# Substitutions in a nanobody against a GntR family regulator

The starting design is a 115-residue nanobody (VHH) modelled against the strands and adjoining loops of a GntR family transcriptional regulator from Paratractidigestivibacter faecalis, possibly one domain of the full protein. All structures and binding outcomes here are computed predictions, not measured results.

Target: MLILLLSFAPAPLRGRWNRPKSGPFAVEYVYIPIDLAAGFKYEDATGSIIKFASDKLGLKVSSIHKSVRAAMPTTEERARLQISFGQPLLEMERVAFLADGRPYEYALTRYRGDKFEYRAIDNL

Starting design: QVQLQESGGGLVQPGGSLRLSCAASGSISDLLFVGWYRQPPGKQREWVATIFRGGWISYADSVKGRFAISRDNAKNTVYLQMNDLKPEDTAVYYCNAPRLPRDSWGQGTQVTVSS

Modelled complex:
């Protein structure tokens, strides 16, 4: 079944507008399978979509794969993020997989390069 | 809007192979992911495999090890190589990808596995 396109504006969804004092810093494109989207509501999208799988669907996400890269914004993304031509984005692409290997959530998040930093610490 | 067209179906004996093609009318590298699906006779459409723009691939358990999904950006085509075909693989096969304002299913390509 086809994955439903859900696009989050950086509008007043739970913590996004509350993080930076000066406005939006990210745009996120989220896709979930249409057959799993039955009963999915806007307020579920403002919370943890992975927690929705466990709490409402009884499904377990077993892994999340992530990729980070530079990207240039679209005209629409520049307007929504209040950035000029030539200002880059930090793009995170991720897929959450169920225990049986089925993709549950695909998300593409594009952050203002001047407001977001990806950091990692690997403990051995 | 990018349109997707399935081809490459046919009649094959058990144990045989086919390669399906999902040809895009525009740049396939602009699609976030492409999925293959199938509808067996009298059953609901089911997921088969997905290839993501980031290079990740996932398969349904029923086809893992027998099917291989791949992408050729120069030809704007996603392939499904189907090996060791079984009668239960008989279905209409579809490819699809998220598109604005709305994606839609194509006509599909019939695969029939029969002795």
């Amino acid at each position: 079944m086809l994955i439903l396109l859900l696009s989050f504006a950086p509008a007043p969804l739970r913590g996004r507008w509350n993080r930076p004092k000066s406005g939006p810093f990210a745009v996120e494109y989220v896709y979930i399978p249409i057959d799993l989207a039955a009963g999915f509501k806007y307020e579920d999208a403002t919370g943890s979509i992975i927690k929705f799988a466990s709490d409402k669907l009884g499904l377990k996400v077993s892994s999340i794969h992530k990729s980070v890269r530079a990207a240039m914004p679209t005209t629409e993304e520049r307007a929504r993020l209040q950035i000029s031509f030539g200002q880059p984005l930090l793009e995170m692409e991720r897929v959450a997989f169920l225990a049986d290997g089925r993709p549950y959530e695909y998300a593409l998040t594009r952050y203002r390069g001047d407001k977001f930093e990806y950091r990692a610490i690997d403990n051995l | 809007q990018v349109q997707l067209q399935e081809s490459g179906g046919g009649l094959v004996q058990p144990g045989g192979s086919l390669r399906l093609s999902c040809a895009a009318s525009g740049s396939i590298s602009d699609l976030l992911f492409v999925g293959w699906y199938r509808q067996p006779p009298g059953k609901q459409r089911e997921w088969v495999a997905t290839i993501f723009r980031g290079g990740w691939i996932s398969y349904a358990d029923s086809v893992k090890g027998r099917f291989a999904i791949s992408r050729d950006n120069a030809k704007n085509t996603v392939y499904l190589q189907m090996n060791d075909l079984k009668p239960e693989d008989t279905a209409v096969y579809y490819c699809n990808a998220p598109r604005l304002p709305r994606d839609s299913w194509g006509q599909g390509t019939q695969v029939t596995v029969s002795s």

Numbering is sequential along each chain and follows no antibody scheme. In the binder's CDR1, L32 and F33 lie against target Y31 and Y106. In CDR2, F52 meets target V95, F97, P103 and Y106, W56 spreads across neighbouring strands, and R53 pairs with target E91. Framework W47 covers the target loop at G101 to P103, while P98 and D103 of CDR3 reach target Y31 and L2, respectively.

Each design carries substitutions in the binder and is compared with the working design, the best one so far.

## 1. Position 33

The substitution is F to Y at position 33, where the ring rests on target Y31 and Y106. It is expected to reduce affinity, so F33 stays. No reliable binding arrangement emerges, but the added hydroxyl may be costly to bury among aromatic rings.

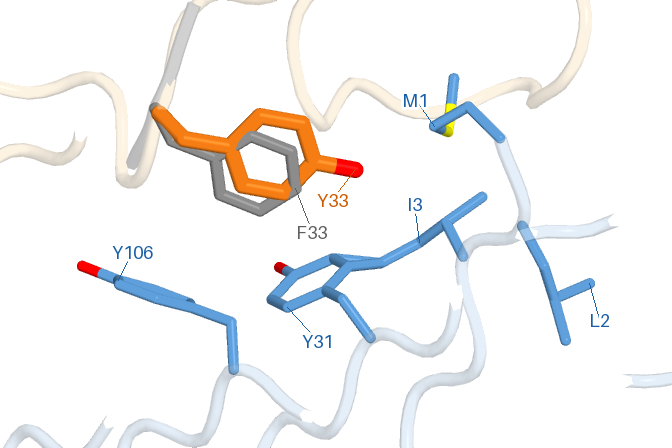
F to Y at position 33, with the old side chain gray, the new one orange and target residues, including Y31 and Y106, blue. Dashes in these pictures mark polar contacts in a single prediction; the text goes by what most predictions agree on, which may be fewer bonds.

## 2. Positions 56 and 58

W to I at position 56 accompanies S to H at position 58. Binder W56 covers target H65 to S67 and E93 to V95, while S58 touches target F97 and hydrogen-bonds to the target G101 backbone. The calculation disfavors the pair, which is dropped. The new contacts are uncertain, and losing either the broad ring or the serine hydroxyl could be responsible.

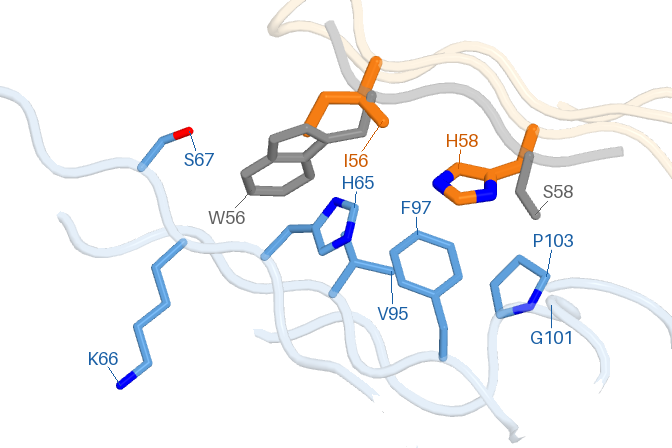
W to I at position 56 and S to H at position 58, with target H65, V95, F97 and G101.

## 3. Position 58

S to I at position 58 alone replaces the serine beside target F97 and G101. Affinity is expected to fall, and S58 remains. The binder cannot be placed reliably, plausibly because isoleucine adds bulk and has no hydroxyl to offer the target backbone.

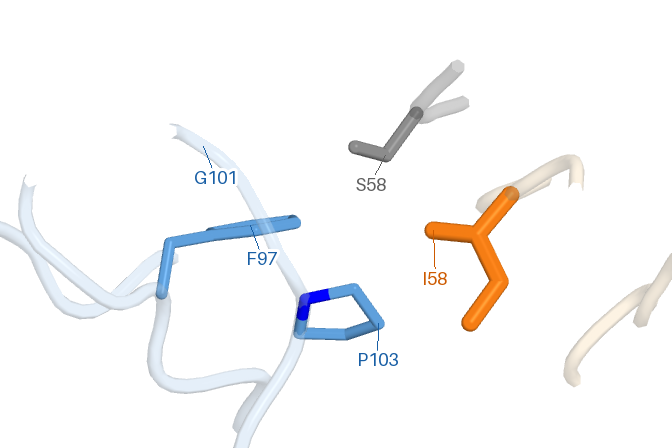
S to I at position 58, with target F97, G101 and P103.

## 4. Position 50

T to S at position 50 shortens a CDR2 residue that grazes target P103. Predicted affinity is essentially unchanged, and T50 is kept. Serine makes the same faint contact, suggesting that the threonine methyl group contributes little.

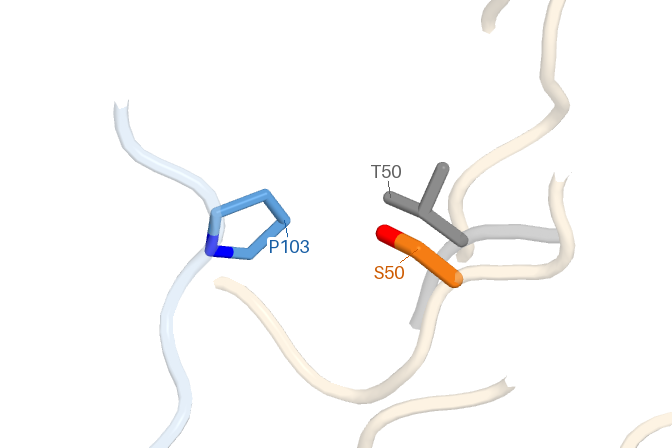
T to S at position 50, with target P103.

## 5. Positions 53 and 101

This design combines R to K at position 53 with P to L at position 101. Binder R53 forms a salt bridge with target E91 near the positive target residues R69 and R110, while P101 has no lasting contact. The pair is expected to enhance affinity and enters the working design.

K53 loses the salt bridge, makes a backbone hydrogen bond with target E93, and remains near R110 but not R69. L101 brushes target I3. Reduced repulsion or a less constrained CDR3 could explain the gain.

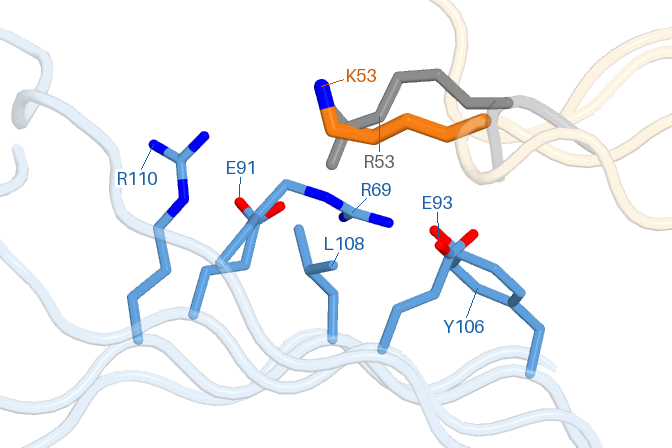
R to K at position 53, with target R69, E91, E93 and R110.

## 6. Positions 33 and 59

F to W at position 33 enlarges the ring facing target Y31 and Y106, and Y to D at position 59 replaces a residue skimming target D100. The design is strongly disfavored by the calculation and is discarded. Its contacts are unresolved. Repulsion between binder D59 and target D100 is one possibility, though the tryptophan may also contribute.

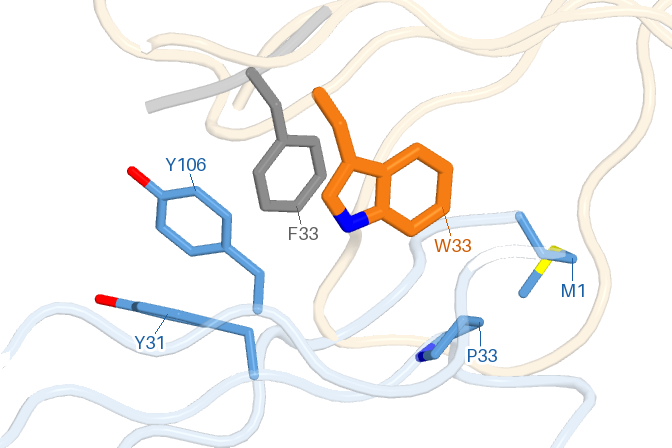
F to W at position 33, with target M1, Y31, P33 and Y106.

## 7. Positions 33 and 99

Here F to W at position 33 comes with R to Q at position 99. Binder F33 meets target Y31 and Y106, and R99 just reaches target I3. The combination is expected to reduce affinity and is not adopted. W33 keeps both tyrosine contacts and adds target L2, whereas Q99 has no steady partner. These contacts do not clearly explain the loss.

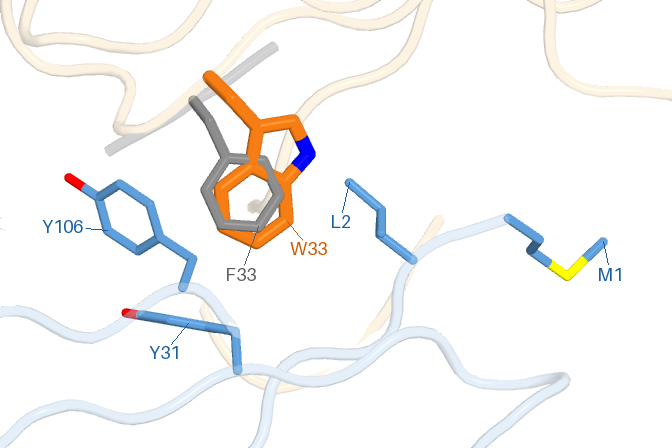
F to W at position 33, with target M1, L2, Y31 and Y106.

## 8. Positions 33 and 102

F to L at position 33 removes the ring beside target Y31 and Y106, while R to F at position 102 alters a light contact with target M1 and I34. A large drop in affinity is predicted, so neither is kept. No dependable complex results. Lost aromatic packing or an exposed hydrophobic group on CDR3 could be the cause.

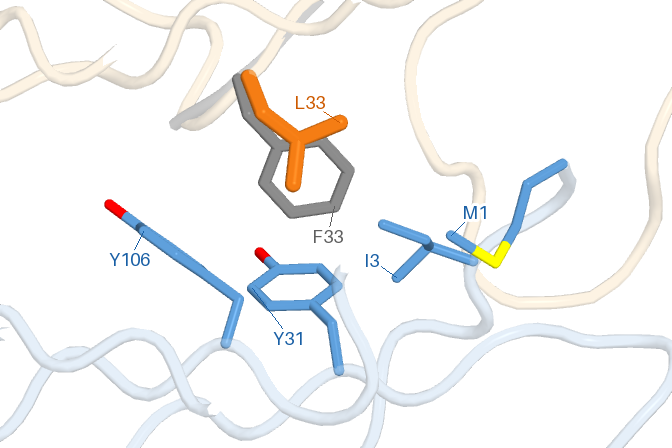
F to L at position 33, with target M1, I3, Y31 and Y106.

## 9. Positions 32 and 101

The substitutions are L to I at position 32, which lies on target Y31 and Y106, and L to K at position 101, which brushes target I3. The calculation strongly disfavors them, and both leucines stay. The binding geometry is uncertain. Branching nearer the backbone may fit the tyrosines poorly, or the new charge may be unsuitable.

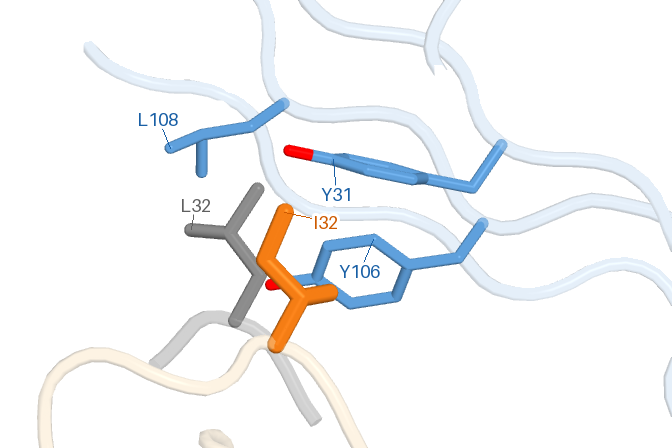
L to I at position 32, with target Y31, Y106 and L108.

## 10. Positions 50 and 56

T to I at position 50 is paired with W to S at position 56. Binder T50 grazes target P103, and W56 spans target H65 to S67, E93 and V95. The pair is expected to reduce affinity greatly and is set aside. Although the new contacts are undefined, serine probably cannot cover the strands as tryptophan does, and isoleucine may add crowding.

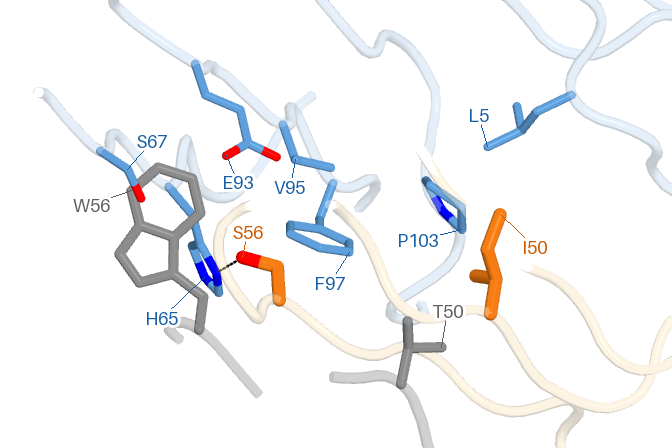
W to S at position 56 and T to I at position 50, with target H65, S67, E93, V95 and P103.

## 11. Positions 58 and 99

S to V at position 58 changes the partner of target F97 and G101, and R to V at position 99 changes a marginal contact with target I3. The calculation disfavors the design, leaving the working design as it is. No clear placement is found. Valine, like isoleucine, lacks the serine hydroxyl, but losing R99 may matter too.

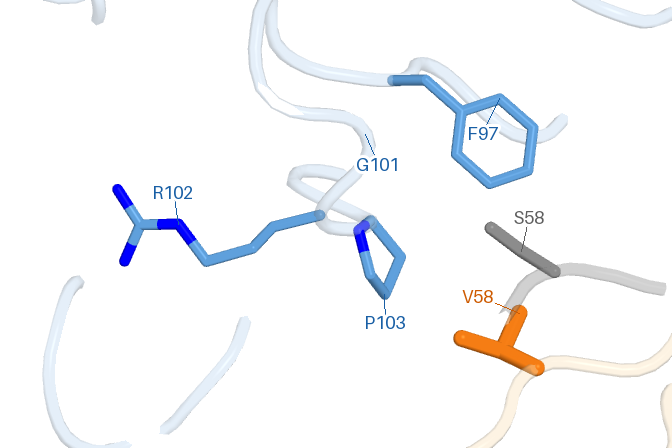
S to V at position 58, with target F97, G101, R102 and P103.

## 12. Positions 53 and 58

K to W at position 53 joins S to L at position 58. Binder K53 makes a backbone hydrogen bond with target E93 near target R110, and S58 engages target F97 and G101. Predicted affinity falls sharply, and both are rejected. The new contacts cannot be assigned, but either larger side chain might keep CDR2 from seating.

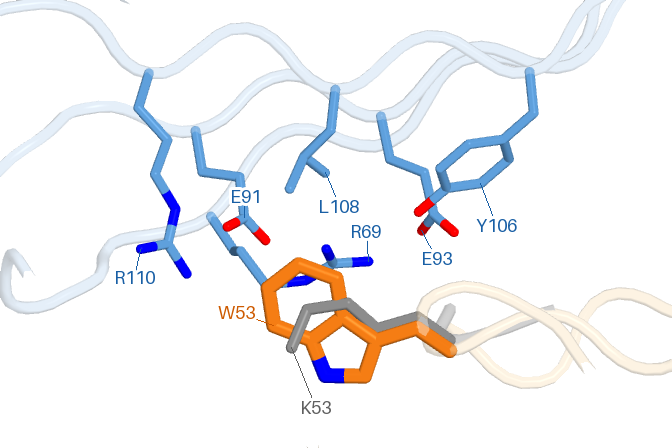
K to W at position 53, overlaid on the working design's pose, with target R69, E91, E93 and R110.

## 13. Position 58

S to M at position 58 puts a flexible chain where serine meets target F97 and G101. It is strongly disfavored by the calculation, so serine stays. The complex is again poorly defined. Since unbranched methionine and branched isoleucine each lose on their own, the site probably prefers small size, a hydroxyl, or both.

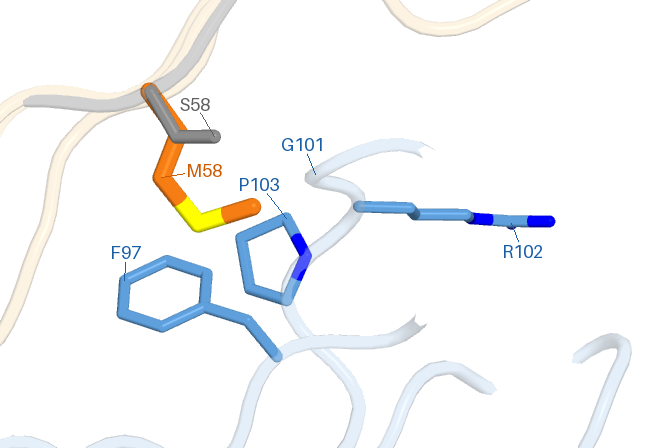
S to M at position 58, overlaid on the working design's pose, with target F97, G101, R102 and P103.

## 14. Positions 33 and 53

F to W at position 33 is combined with K to R at position 53. Binder F33 contacts target Y31 and Y106, and K53 lies by target E93 and R110. The pair is expected to reduce affinity and is not carried forward.

W33 retains both tyrosines, and R53 regains the salt bridge with target E91 while lying near target R69 and R110. The binder shifts, and its W47 loses target G101. Either repulsion or the shift may outweigh the salt bridge.

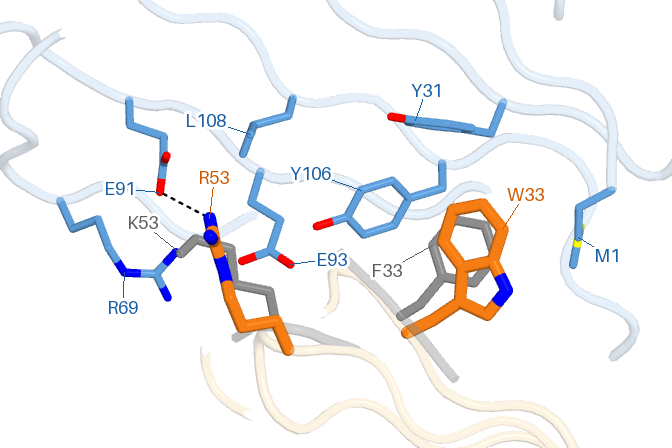
K to R at position 53 and F to W at position 33, with target Y31, R69, E91 and Y106.

## 15. Positions 53 and 103

K to R at position 53, beside target E93 and R110, now accompanies D to E at position 103, which rests on target I34 in the working design. The calculation shows no clear preference, so K53 and D103 remain. R53 again pairs with target E91 near R69 and R110, and binder E103 meets target M1. Gains and losses may roughly cancel.

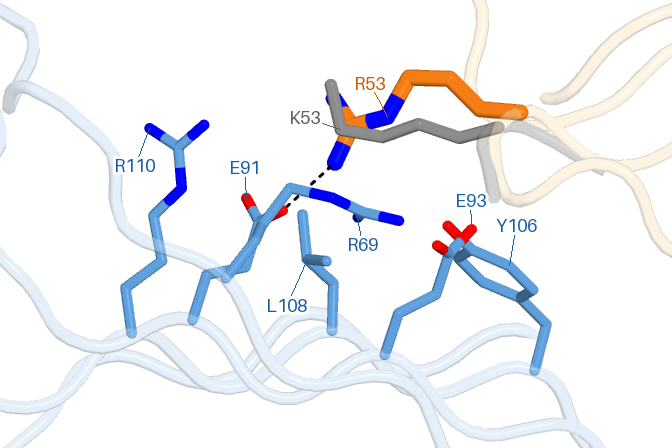
K to R at position 53, with target R69, E91, E93 and R110.

## 16. Position 98

P to Q at position 98 replaces the CDR3 proline lying against target Y31. It is expected to enhance affinity greatly and joins the working design.

Q98 still contacts Y31, but the binder shifts. Its K53 gains a salt bridge with target E91 and lies against target R69 despite their like charges. Binder W47 loses target G101, and S58 loses target F97. Removing proline's backbone constraint may let the whole interface settle more favorably.

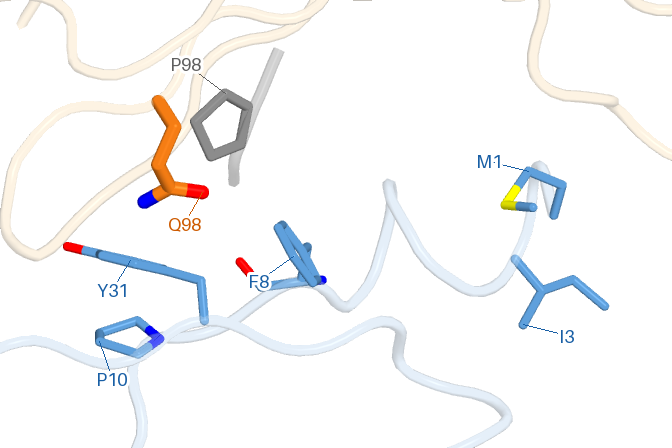
P to Q at position 98, with target M1, I3, F8, P10 and Y31.

## 17. Positions 33 and 52

This design makes F to L at position 33 and F to L at position 52. Binder F33 meets target Y31 and Y106, while F52 sits among target V95, F97, P103 and Y106. The calculation strongly disfavors the pair, and both rings are retained. No trustworthy arrangement emerges, perhaps because leucines offer too little flat surface to this largely aromatic patch.

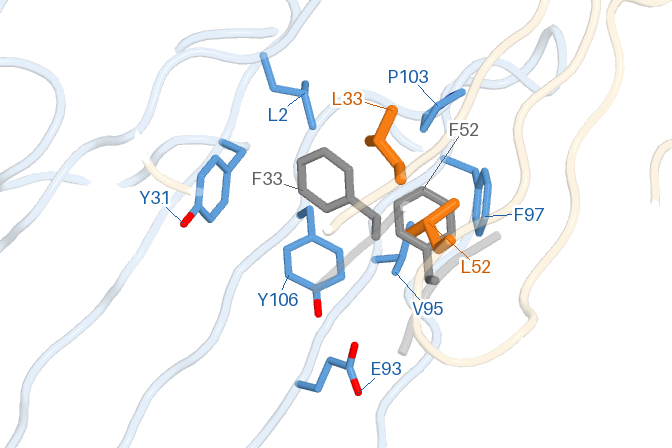
F to L at positions 33 and 52, with target Y31, V95, F97, P103 and Y106.

## 18. Positions 33 and 52

F to Y at position 33 and F to Y at position 52 add hydroxyls to the same rings, which share target Y106. Affinity is expected to fall steeply, and neither is adopted. The contacts are unresolved. Burying polar groups may be costly, as proposed for design 1, although the effect of Y52 is not isolated.

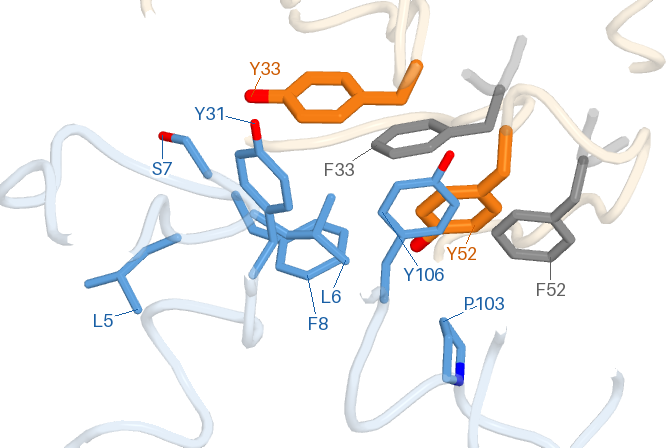
F to Y at positions 33 and 52, with target Y31, P103 and Y106.

## 19. Positions 33 and 54

F to W at position 33, against target Y31 and Y106, comes with G to A at position 54, which makes a backbone hydrogen bond with target E93. The design is favored by the calculation and becomes the working design.

Both residues preserve those contacts, and binder W56 gains target R94. Alanine may steady CDR2, or tryptophan may suit the arrangement reached with Q98. The earlier designs containing W33 are all disfavored, so any benefit from it probably depends on context.

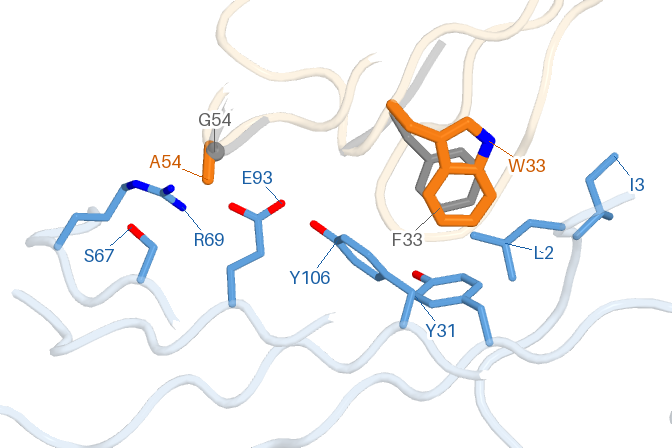
F to W at position 33 and G to A at position 54, with target Y31, S67, R69, E93 and Y106.

## The final design and the target's preferences

Design 19 is the best overall, with a confidently predicted interface and a large expected gain in affinity over the start. It carries W33, K53, A54, Q98 and L101.

Final design: QVQLQESGGGLVQPGGSLRLSCAASGSISDLLWVGWYRQPPGKQREWVATIFKAGWISYADSVKGRFAISRDNAKNTVYLQMNDLKPEDTAVYYCNAQRLLRDSWGQGTQVTVSS

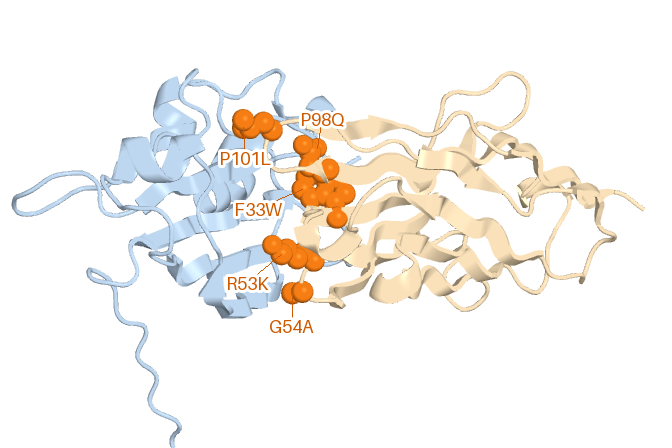
The final complex, with the target pale blue, the binder pale orange and side chains that differ from the start as orange spheres.

The predictions favor a largely aromatic binder core: L32 and F33 or W33 against target Y31 and Y106, F52 in the patch around target V95 and F97, and W56 across the strands. Binder W47 and the small, hydrogen-bonding S58 hold the target loop at G101 to P103, and framework K64 bonds to the target D100 backbone.

Around this core, they favor glutamine over proline at binder position 98. In the final model, binder L100 and L101 rest on target Y29, K53 pairs with target E91, and K53 and A54 make backbone hydrogen bonds with target E93. Only Q98 shows its benefit alone, as the other retained substitutions arrive in pairs.

The predictions argue most directly against larger hydrophobic residues at binder position 58 and tyrosine at 33. On the weaker evidence of paired substitutions, they also discourage isoleucine at 32, leucine at 33 or 52, tyrosine at 52 and smaller side chains at 56.